Designing a minibinder against an Actinospica anti-sigma factor antagonist

The target is an anti-sigma factor antagonist from Actinospica, or possibly one domain of it.

Target sequence: MTPLEVQVDRDRPQAAVVTVRGEIDLTSAPRLREALIPAVEQGTTVLELSGVDFCDSSGLRVLVEAGHTARDGATSLRLAAVSPAVMQVLELVSAVEFFAMFPDVETALKD

The starting binder is a helical miniprotein of 71 residues: NIPKEFLKKLIKDFLEIVELKKEFGSDDKTDEEIFEAVFNMQKKKHKDLEVTEEEKKEFFKEAKKELEKNQ

Folding the sequences together gives this model.
């Protein structure tokens, strides 16, 4: 099992960039949640997902929670470079329109 | 042996997808269609596991039982 890699970049004052690589499943989802939820609570957050090879319902729950957290706290969650693995689970539950999606981090940072 | 852990993960994922789908209000997929998608997702992580069509049908039957317990 390849461990999930999560990096948080706060070098830019206008947004945190959270980059995720690997598989998001029941075992690894807490690591994503621990990074993503605080970032979204603090401000605009770009979540870069190009390196996510697998995502199940555990990963989807974290994404949905992060989206609600942003809306409740009047911050913004922006998804960049959503991989096919993540896109397929979002499509399965009809949640694609719930998220703001961008082709890359630079585009997501412009808004 | 291997099938038991696979089946546990499959059923858990199926049940949660059905629940999360309620939040977004879509009625565009049957339980069987959702199960098929979840099975295919989980199977990709276990490419060396051979699951017959008959076994897959039995797994769906078990997943439906679990779904009915929560309703």
């Amino acid at each position: 099992m390849t461990p999930l890699e999560v990096q948080v970049d706060r070098d830019r004052p206008q947004a945190a960039v959270v980059t995720v690589r690997g598989e998001i499943d029941l075992t690894s989802a807490p690591r994503l949640r621990e990074a993503l939820i605080p970032a979204v609570e603090q401000g605009t957050t770009v979540l870069e997902l190009s390196g996510v090879d697998f995502c199940d319902s555990s990963g989807l729950r974290v994404l949905v929670e992060a989206g609600h957290t942003a809306r409740d706290g009047a911050t913004s969650l922006r998804l960049a470079a959503v991989s096919p693995a993540v896109m397929q689970v979002l499509e399965l539950v009809s949640a694609v329109e719930f998220f703001a999606m961008f082709p890359d981090v630079e585009t997501a940072l412009k808004d | 042996n291997i099938p038991k852990e696979f089946l546990k993960k499959l059923i858990k994922d199926f049940l949660e997808i059905v629940e999360l789908k309620k939040e977004f209000g879509s009625d565009d997929k049957t339980d069987e269609e959702i199960f098929e998608a979840v099975f295919n997702m989980q199977k990709k992580k276990h490419k060396d596991l051979e699951v017959t069509e008959e076994e897959k049908k039995e797994f769906f039957k078990e997943a439906k039982k679990e779904l009915e317990k929560n309703q």

The site on the target spans helical residues from Ser57 to His68 and from Gln88 to Phe98, with loops contributing Glu23, Asp25, Leu26, Phe54, Asp56 and Ser94. Every structure and binding effect described here is a computed prediction, not a measurement. Each variant is made from the best design so far, the incumbent, and compared with it.

1. Is L20W/F24I expected to raise affinity, lower it, or leave it alone? Lower it, sharply. The binder's Phe24, on its first helix, lies against target Val64, Val93, Ala95 and Phe98. Isoleucine leaves this hydrophobic patch for target Ser94, while Trp20 trades target Arg61 for Val64. Vacating the patch is a plausible cause, though the changes are not separated.

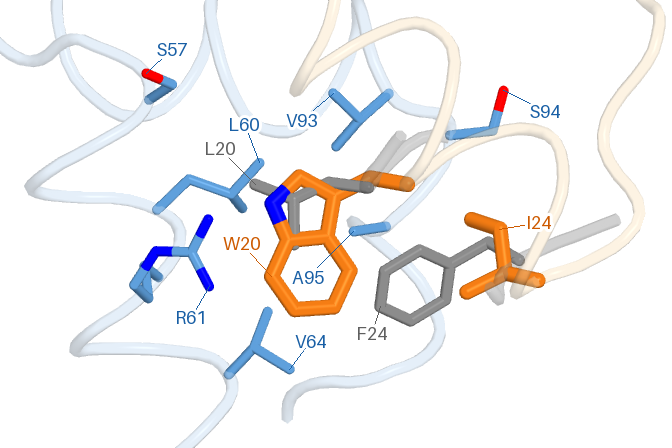
L20W/F24I near target Leu60, Val64 and Ser94, with old side chains gray, new ones orange and target residues blue. The close-ups each come from a single predicted structure, whose polar contacts are dashed; the discussion ignores those that don't recur across predictions.

2. Does I17L/K45A cost us anything in binding? Yes, binding is predicted to weaken. Leucine at binder position 17 keeps target Ser57 and Val93 but loses Leu92. On the binder's second helix, Lys45 forms salt bridges with target Glu23 and Asp25 and rests against Phe54. Alanine has neither the charge nor the reach, so either change could be costly.

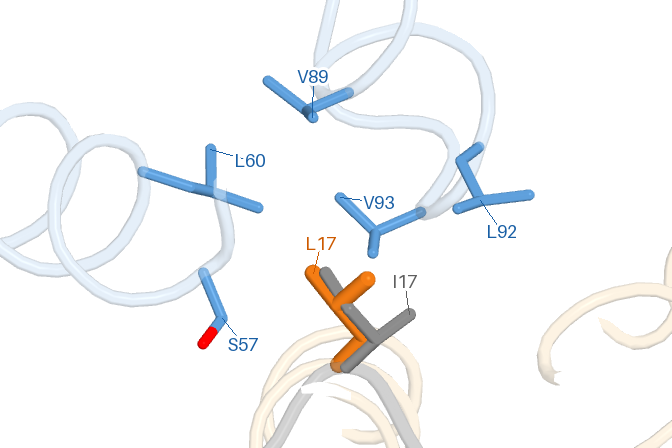
I17L among target Ser57, Leu92 and Val93.

3. What does K12H/E16Q do to complex formation? It is predicted to have little effect. The binder's His12 gives up the lysine's contact with target Leu26, and its Gln16 stays against target Ser57 without the glutamate's hydrogen bond. Neither interaction appears essential.

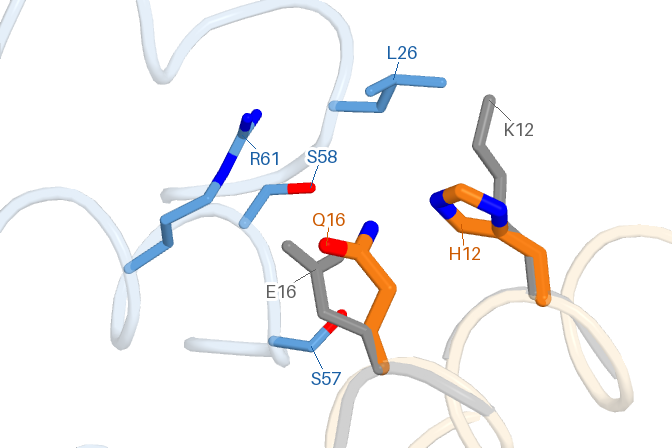
K12H/E16Q near target Leu26 and Ser57.

4. Does K21P/F24M compromise recognition of the target? Yes, severely, in the prediction. The binder's Met24 retains target Ala95 and Phe98 but misses Val64 and Val93. Its Pro21 still touches target Val93, but proline lacks the backbone NH that a helix needs. Distortion may explain why binder Ile17 also loses target Val93 and binder Glu23 loses target His68.

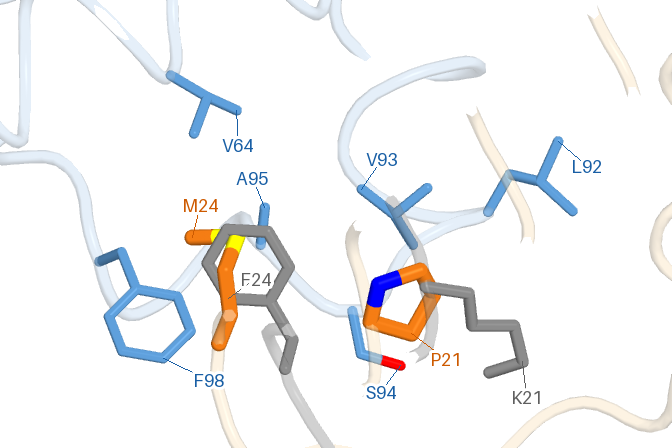
K21P/F24M beside target Val93, Ala95 and Phe98.

5. How would you classify the effect of E16Q/L20Q on affinity? Roughly neutral, as computed. Binder position 16 again loses its hydrogen bond to target Ser57. Glutamine at binder position 20 keeps target Leu60 and exchanges Arg61 for Val64, suggesting that this position can accept a polar side chain.

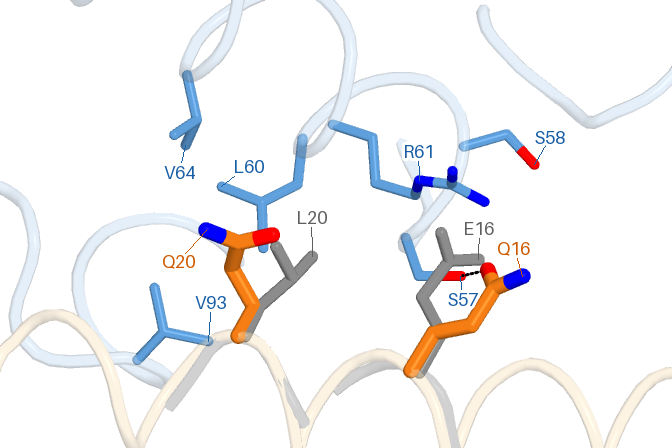
E16Q/L20Q near target Ser57, Leu60 and Val64.

6. Is there a price in binding for D13M/I34P? Yes, a large predicted one. The binder's Asp13 sits near the like charge of target Asp56, but hydrogen-bonds to target Ser57, including its backbone. Methionine removes the repulsion along with those bonds. Binder position 34 only grazes target Leu92 before and after, so any harm from proline probably comes through disturbing the second helix.

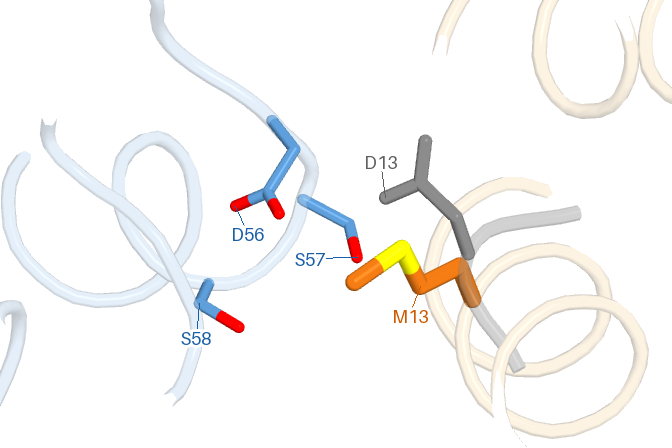
D13M beside target Asp56 and Ser57.

7. Would K21N/Q42K favor or disfavor the complex? It is predicted to disfavor it. The binder's Asn21 keeps target Val93 and adds a hydrogen bond to the backbone of Leu92, while its Lys42 forms a salt bridge with target Asp56. Binder Met41 loses Asp56 and binder Glu23 fits less closely against target His68, but the contacts do not clearly explain the decline.

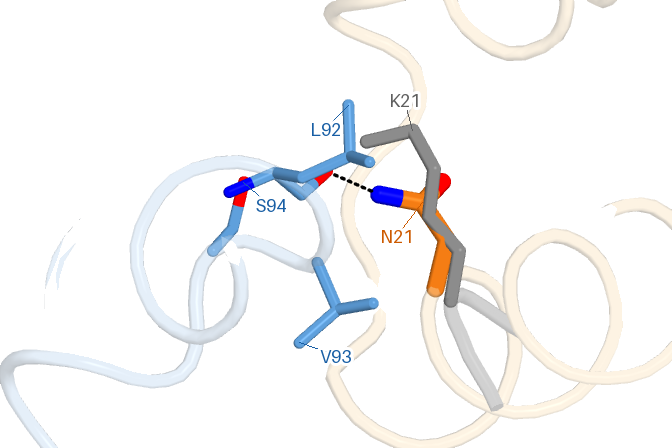
K21N near target Leu92, Val93 and Ser94.

8. Does recognition suffer with L20K/Q42Y? Yes, it is predicted to. Lysine at binder position 20 keeps target Leu60 but loses Arg61, whose positive charge may make it a poor neighbor. The binder's Tyr42 settles against target Phe54 and hydrogen-bonds to Asp56, both of which the glutamine only brushes. Added contacts alone do not guarantee a gain.

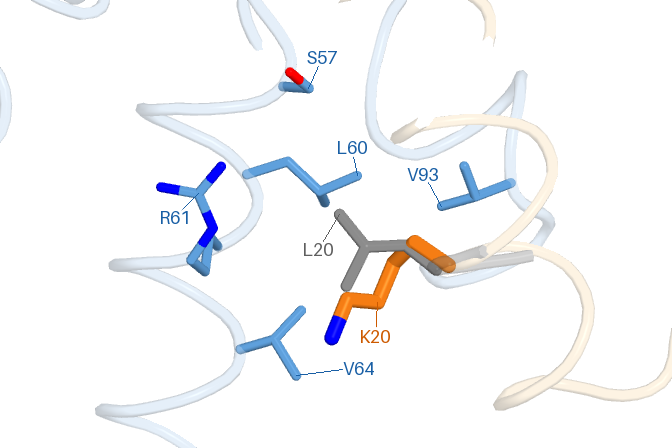
L20K beside target Leu60 and Arg61.

9. Is D13E/F24H affinity-enhancing, affinity-reducing or neutral? Affinity-reducing, by prediction. The binder's Glu13 preserves the hydrogen bonds to target Ser57, although its Glu16 loses that serine. The smaller, more polar ring of binder His24 hardly reaches target Val93, Ala95 and Phe98, making it the likelier source of the loss.

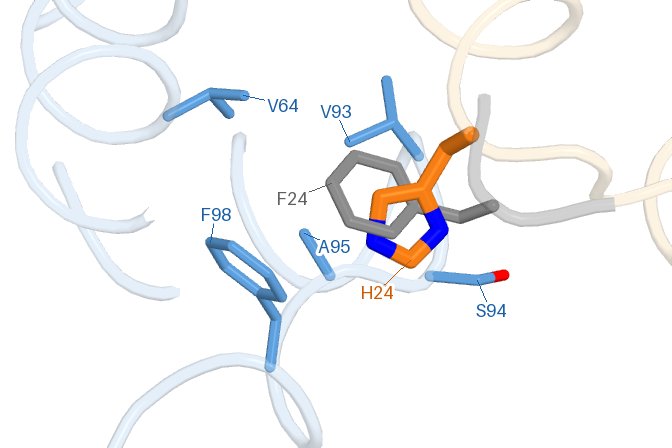
F24H facing target Val93, Ala95 and Phe98.

10. Do we give up any binding with D13H/L20T? No, predicted binding holds about level. The binder's His13 hydrogen-bonds to target Asp56 and Ser57, so position 13 may need polarity more than a negative charge. Its Thr20 keeps target Leu60, drops Arg61 and picks up Val93, which binder Phe24 relinquishes.

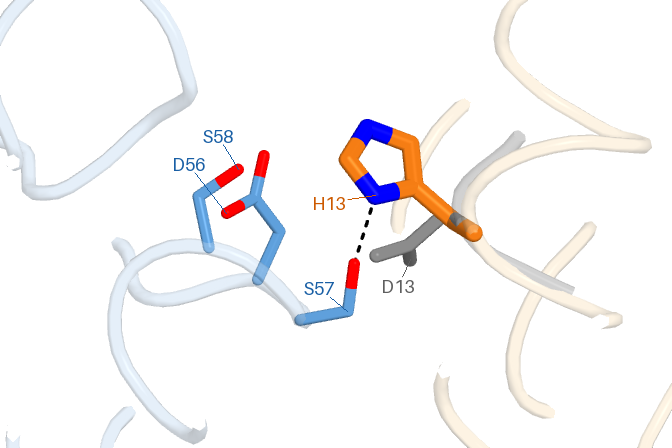
D13H beside target Asp56 and Ser57.

11. How does complex formation respond to L20M/F24P? It is predicted to be strongly disfavored. The binder's Met20 keeps the leucine's partners and adds target Val64, but its Pro24 leaves the hydrophobic patch altogether. On either side, binder Glu23 and Ser26 lose their hydrogen bonds to target His68 and Ser94, respectively. The proline probably both uncovers the patch and disturbs the helix end.

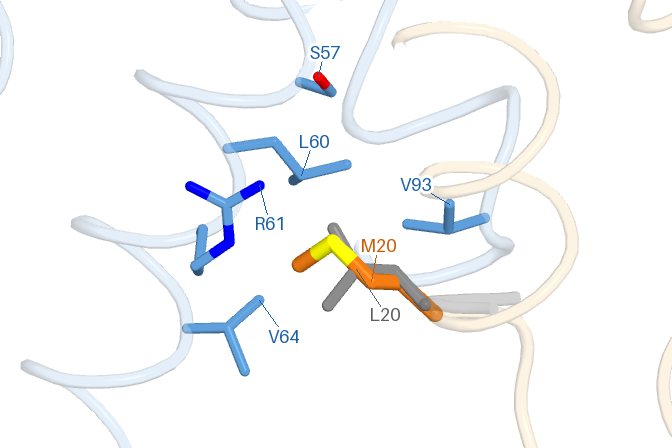
L20M against target Leu60, Arg61 and Val64.

12. Is recognition impaired by E16A/E23A? No, it is predicted to stay much the same. Shortening these binder glutamates removes their hydrogen bonds to target Ser57 and His68. Such bonds may yield little net benefit, because water can satisfy the same groups in the unbound proteins.

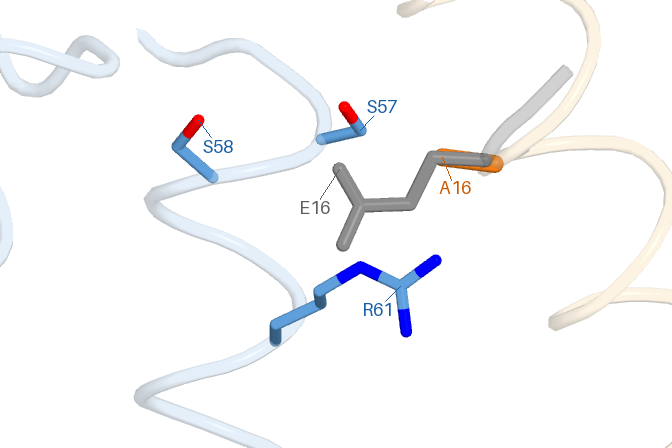
E16A near target Ser57 and Arg61.

13. Which way, if any, does L20T/M41I move affinity? Up, in the prediction, and this variant becomes the incumbent. The binder's Ile41 keeps the methionine's contacts with target Asp56 and Gln88 and adds Phe54, whose ring suits a branched hydrophobic neighbor. Its Thr20 touches target Leu60 and Val93 and hydrogen-bonds to Arg61. Binder Glu23 gains a salt bridge to Arg61, and binder Lys21 a hydrogen bond to the target Leu92 backbone. L20T is also part of a neutral pair, which hints at a role for Ile41 without isolating it.

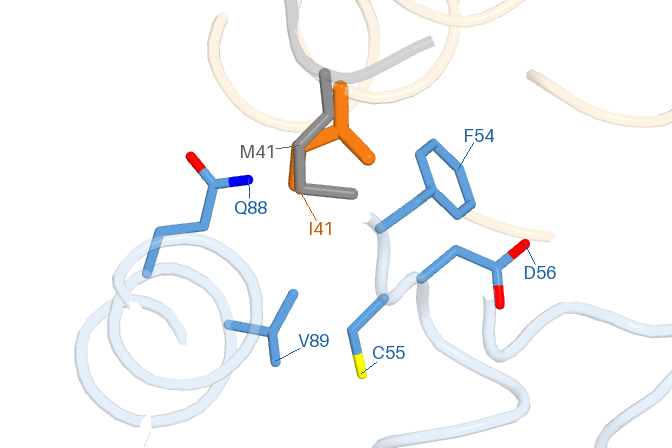
M41I near target Phe54, Asp56 and Gln88.

14. Does K21A/E23K cost us binding? No, the computed binding is about unchanged. The binder's Ala21 keeps target Val93 but loses hydrogen bonds to Leu92 and Ser94, and its Lys23 lets go of target Arg61 and His68. Binder Glu16 takes up a salt bridge with Arg61, which may compensate.

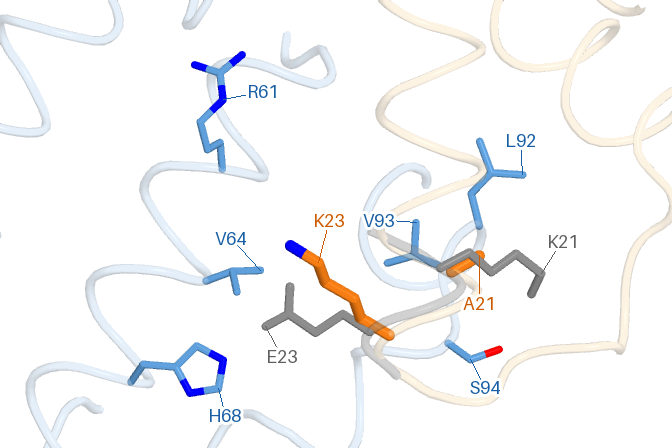
K21A/E23K near target Arg61, His68 and Val93.

15. What would you expect of K29L/N70I for complex formation? The complex is predicted to be favored, and this variant is the new incumbent. In the binder's loop, Leu29 touches target Leu92 more lightly than the lysine does. Position 70, on the binder's third helix, makes no lasting target contact with either side chain. The contacts do not explain the gain, which might arise within the binder's own fold.

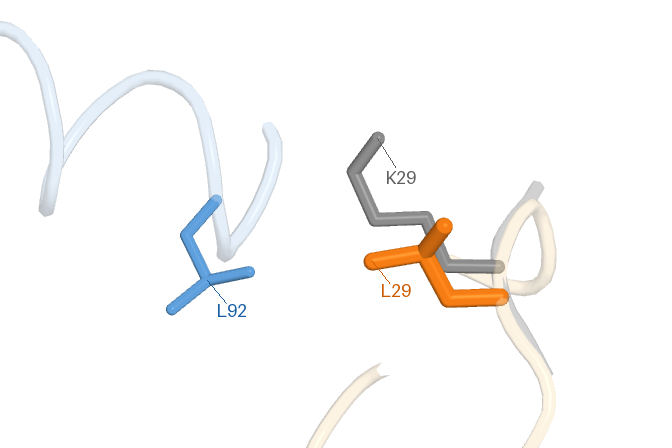
K29L near target Leu92.

16. Does F24W/K45R harm recognition? Yes, the predicted harm is large. The binder's Trp24 meets the same target Val64, Ala95 and Phe98 as the phenylalanine, and its Arg45 keeps the salt bridges to target Glu23 and Asp25. However, binder Glu23 loses its hydrogen bond to target His68, and binder Ile41 loses target Asp56. The bulkier side chains may shift the fit, but neither can be singled out.

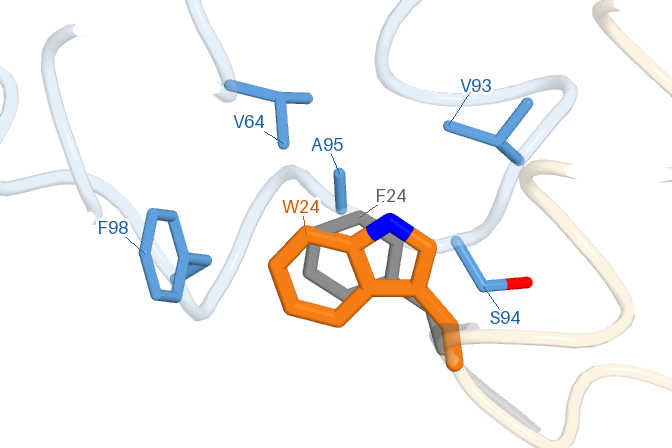
F24W against target Val64, Ala95 and Phe98.

17. Does L29R/K44N enhance affinity, reduce it, or do neither? It is predicted to reduce it. The binder's Arg29 restores closer contact with target Leu92, while its Asn44 loses the lysine's faint touch on target Gln88. Binder Lys21 loses its bond to the Leu92 backbone, and binder Ile41 slips from target Asp56. Closer contact from position 29 is evidently not enough to help this pair.

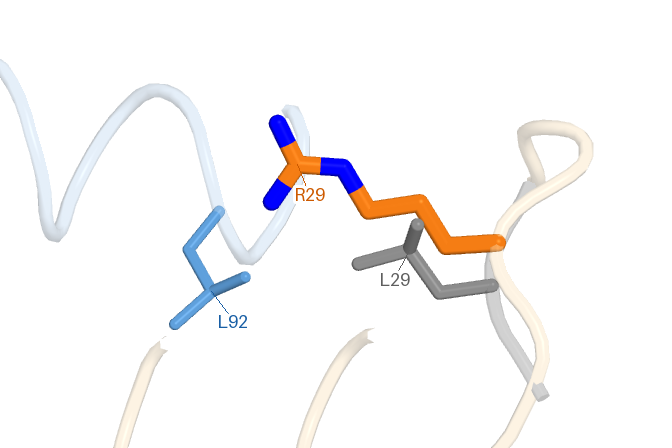
L29R beside target Leu92.

18. Is any binding lost with K12S/L29G? Yes, according to the prediction. The binder's Ser12 leaves target Leu26 and its Gly29 leaves target Leu92, although its Lys9 gains a salt bridge with target Asp56. Since losing Leu26 is tolerated in K12H/E16Q, suspicion falls on glycine, which may loosen the binder's loop.

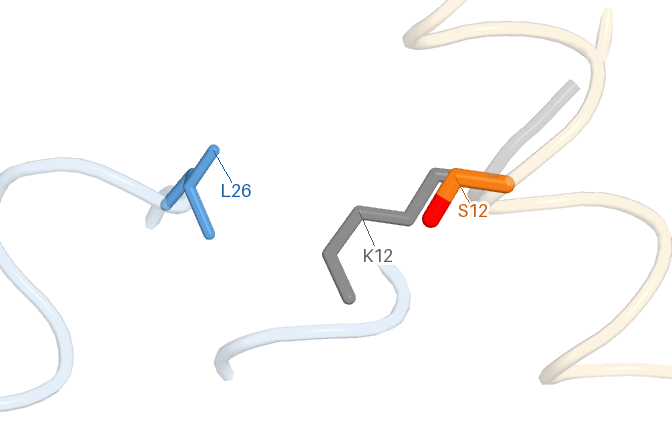
K12S near target Leu26.

The best design overall carries L20T/M41I and K29L/N70I. It is predicted to bind far better than the start, and its interface is modelled with confidence.

Final sequence: NIPKEFLKKLIKDFLEIVETKKEFGSDDLTDEEIFEAVFNIQKKKHKDLEVTEEEKKEFFKEAKKELEKIQ

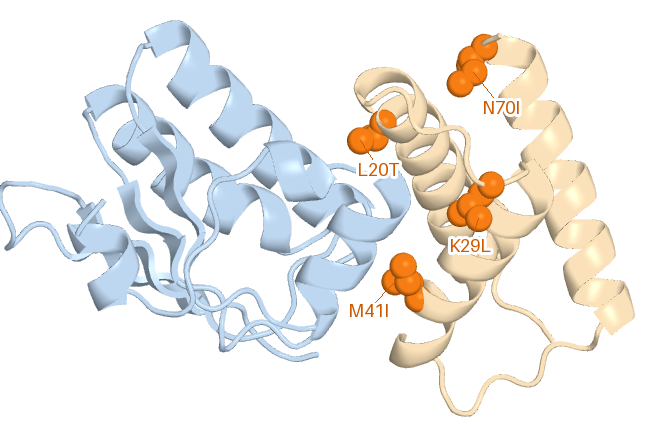
The whole final complex, with the target pale blue, the binder pale orange and the side chains that differ from the start as orange spheres.

What does this target want from a binder? Because the changes come in pairs, lessons about single positions are inferences. The predictions most consistently favor phenylalanine at binder position 24, covering target Val64, Ala95 and Phe98. Every variant replacing it fares worse, whether the substitute is smaller, larger or more polar.

They also favor branched hydrophobic side chains at binder position 17, where isoleucine meets target Leu92 and Val93, and at 41, where it meets target Phe54. The favored polar partners are a hydrogen-bonding residue at binder position 13 for target Ser57, and lysine at 45 for target Glu23 and Asp25. Threonine suits binder position 20, between target Leu60 and Arg61. Leu29 and Ile70 in the binder are favored together, for reasons the interface does not reveal.

Binder positions 16 and 23 look tolerant, as do histidine at 12 and alanine at 21. The predictions argue against proline in the binder's contacting helices, lysine at 20, arginine or glycine at 29, and replacing Gln42 with lysine or tyrosine merely to add contacts.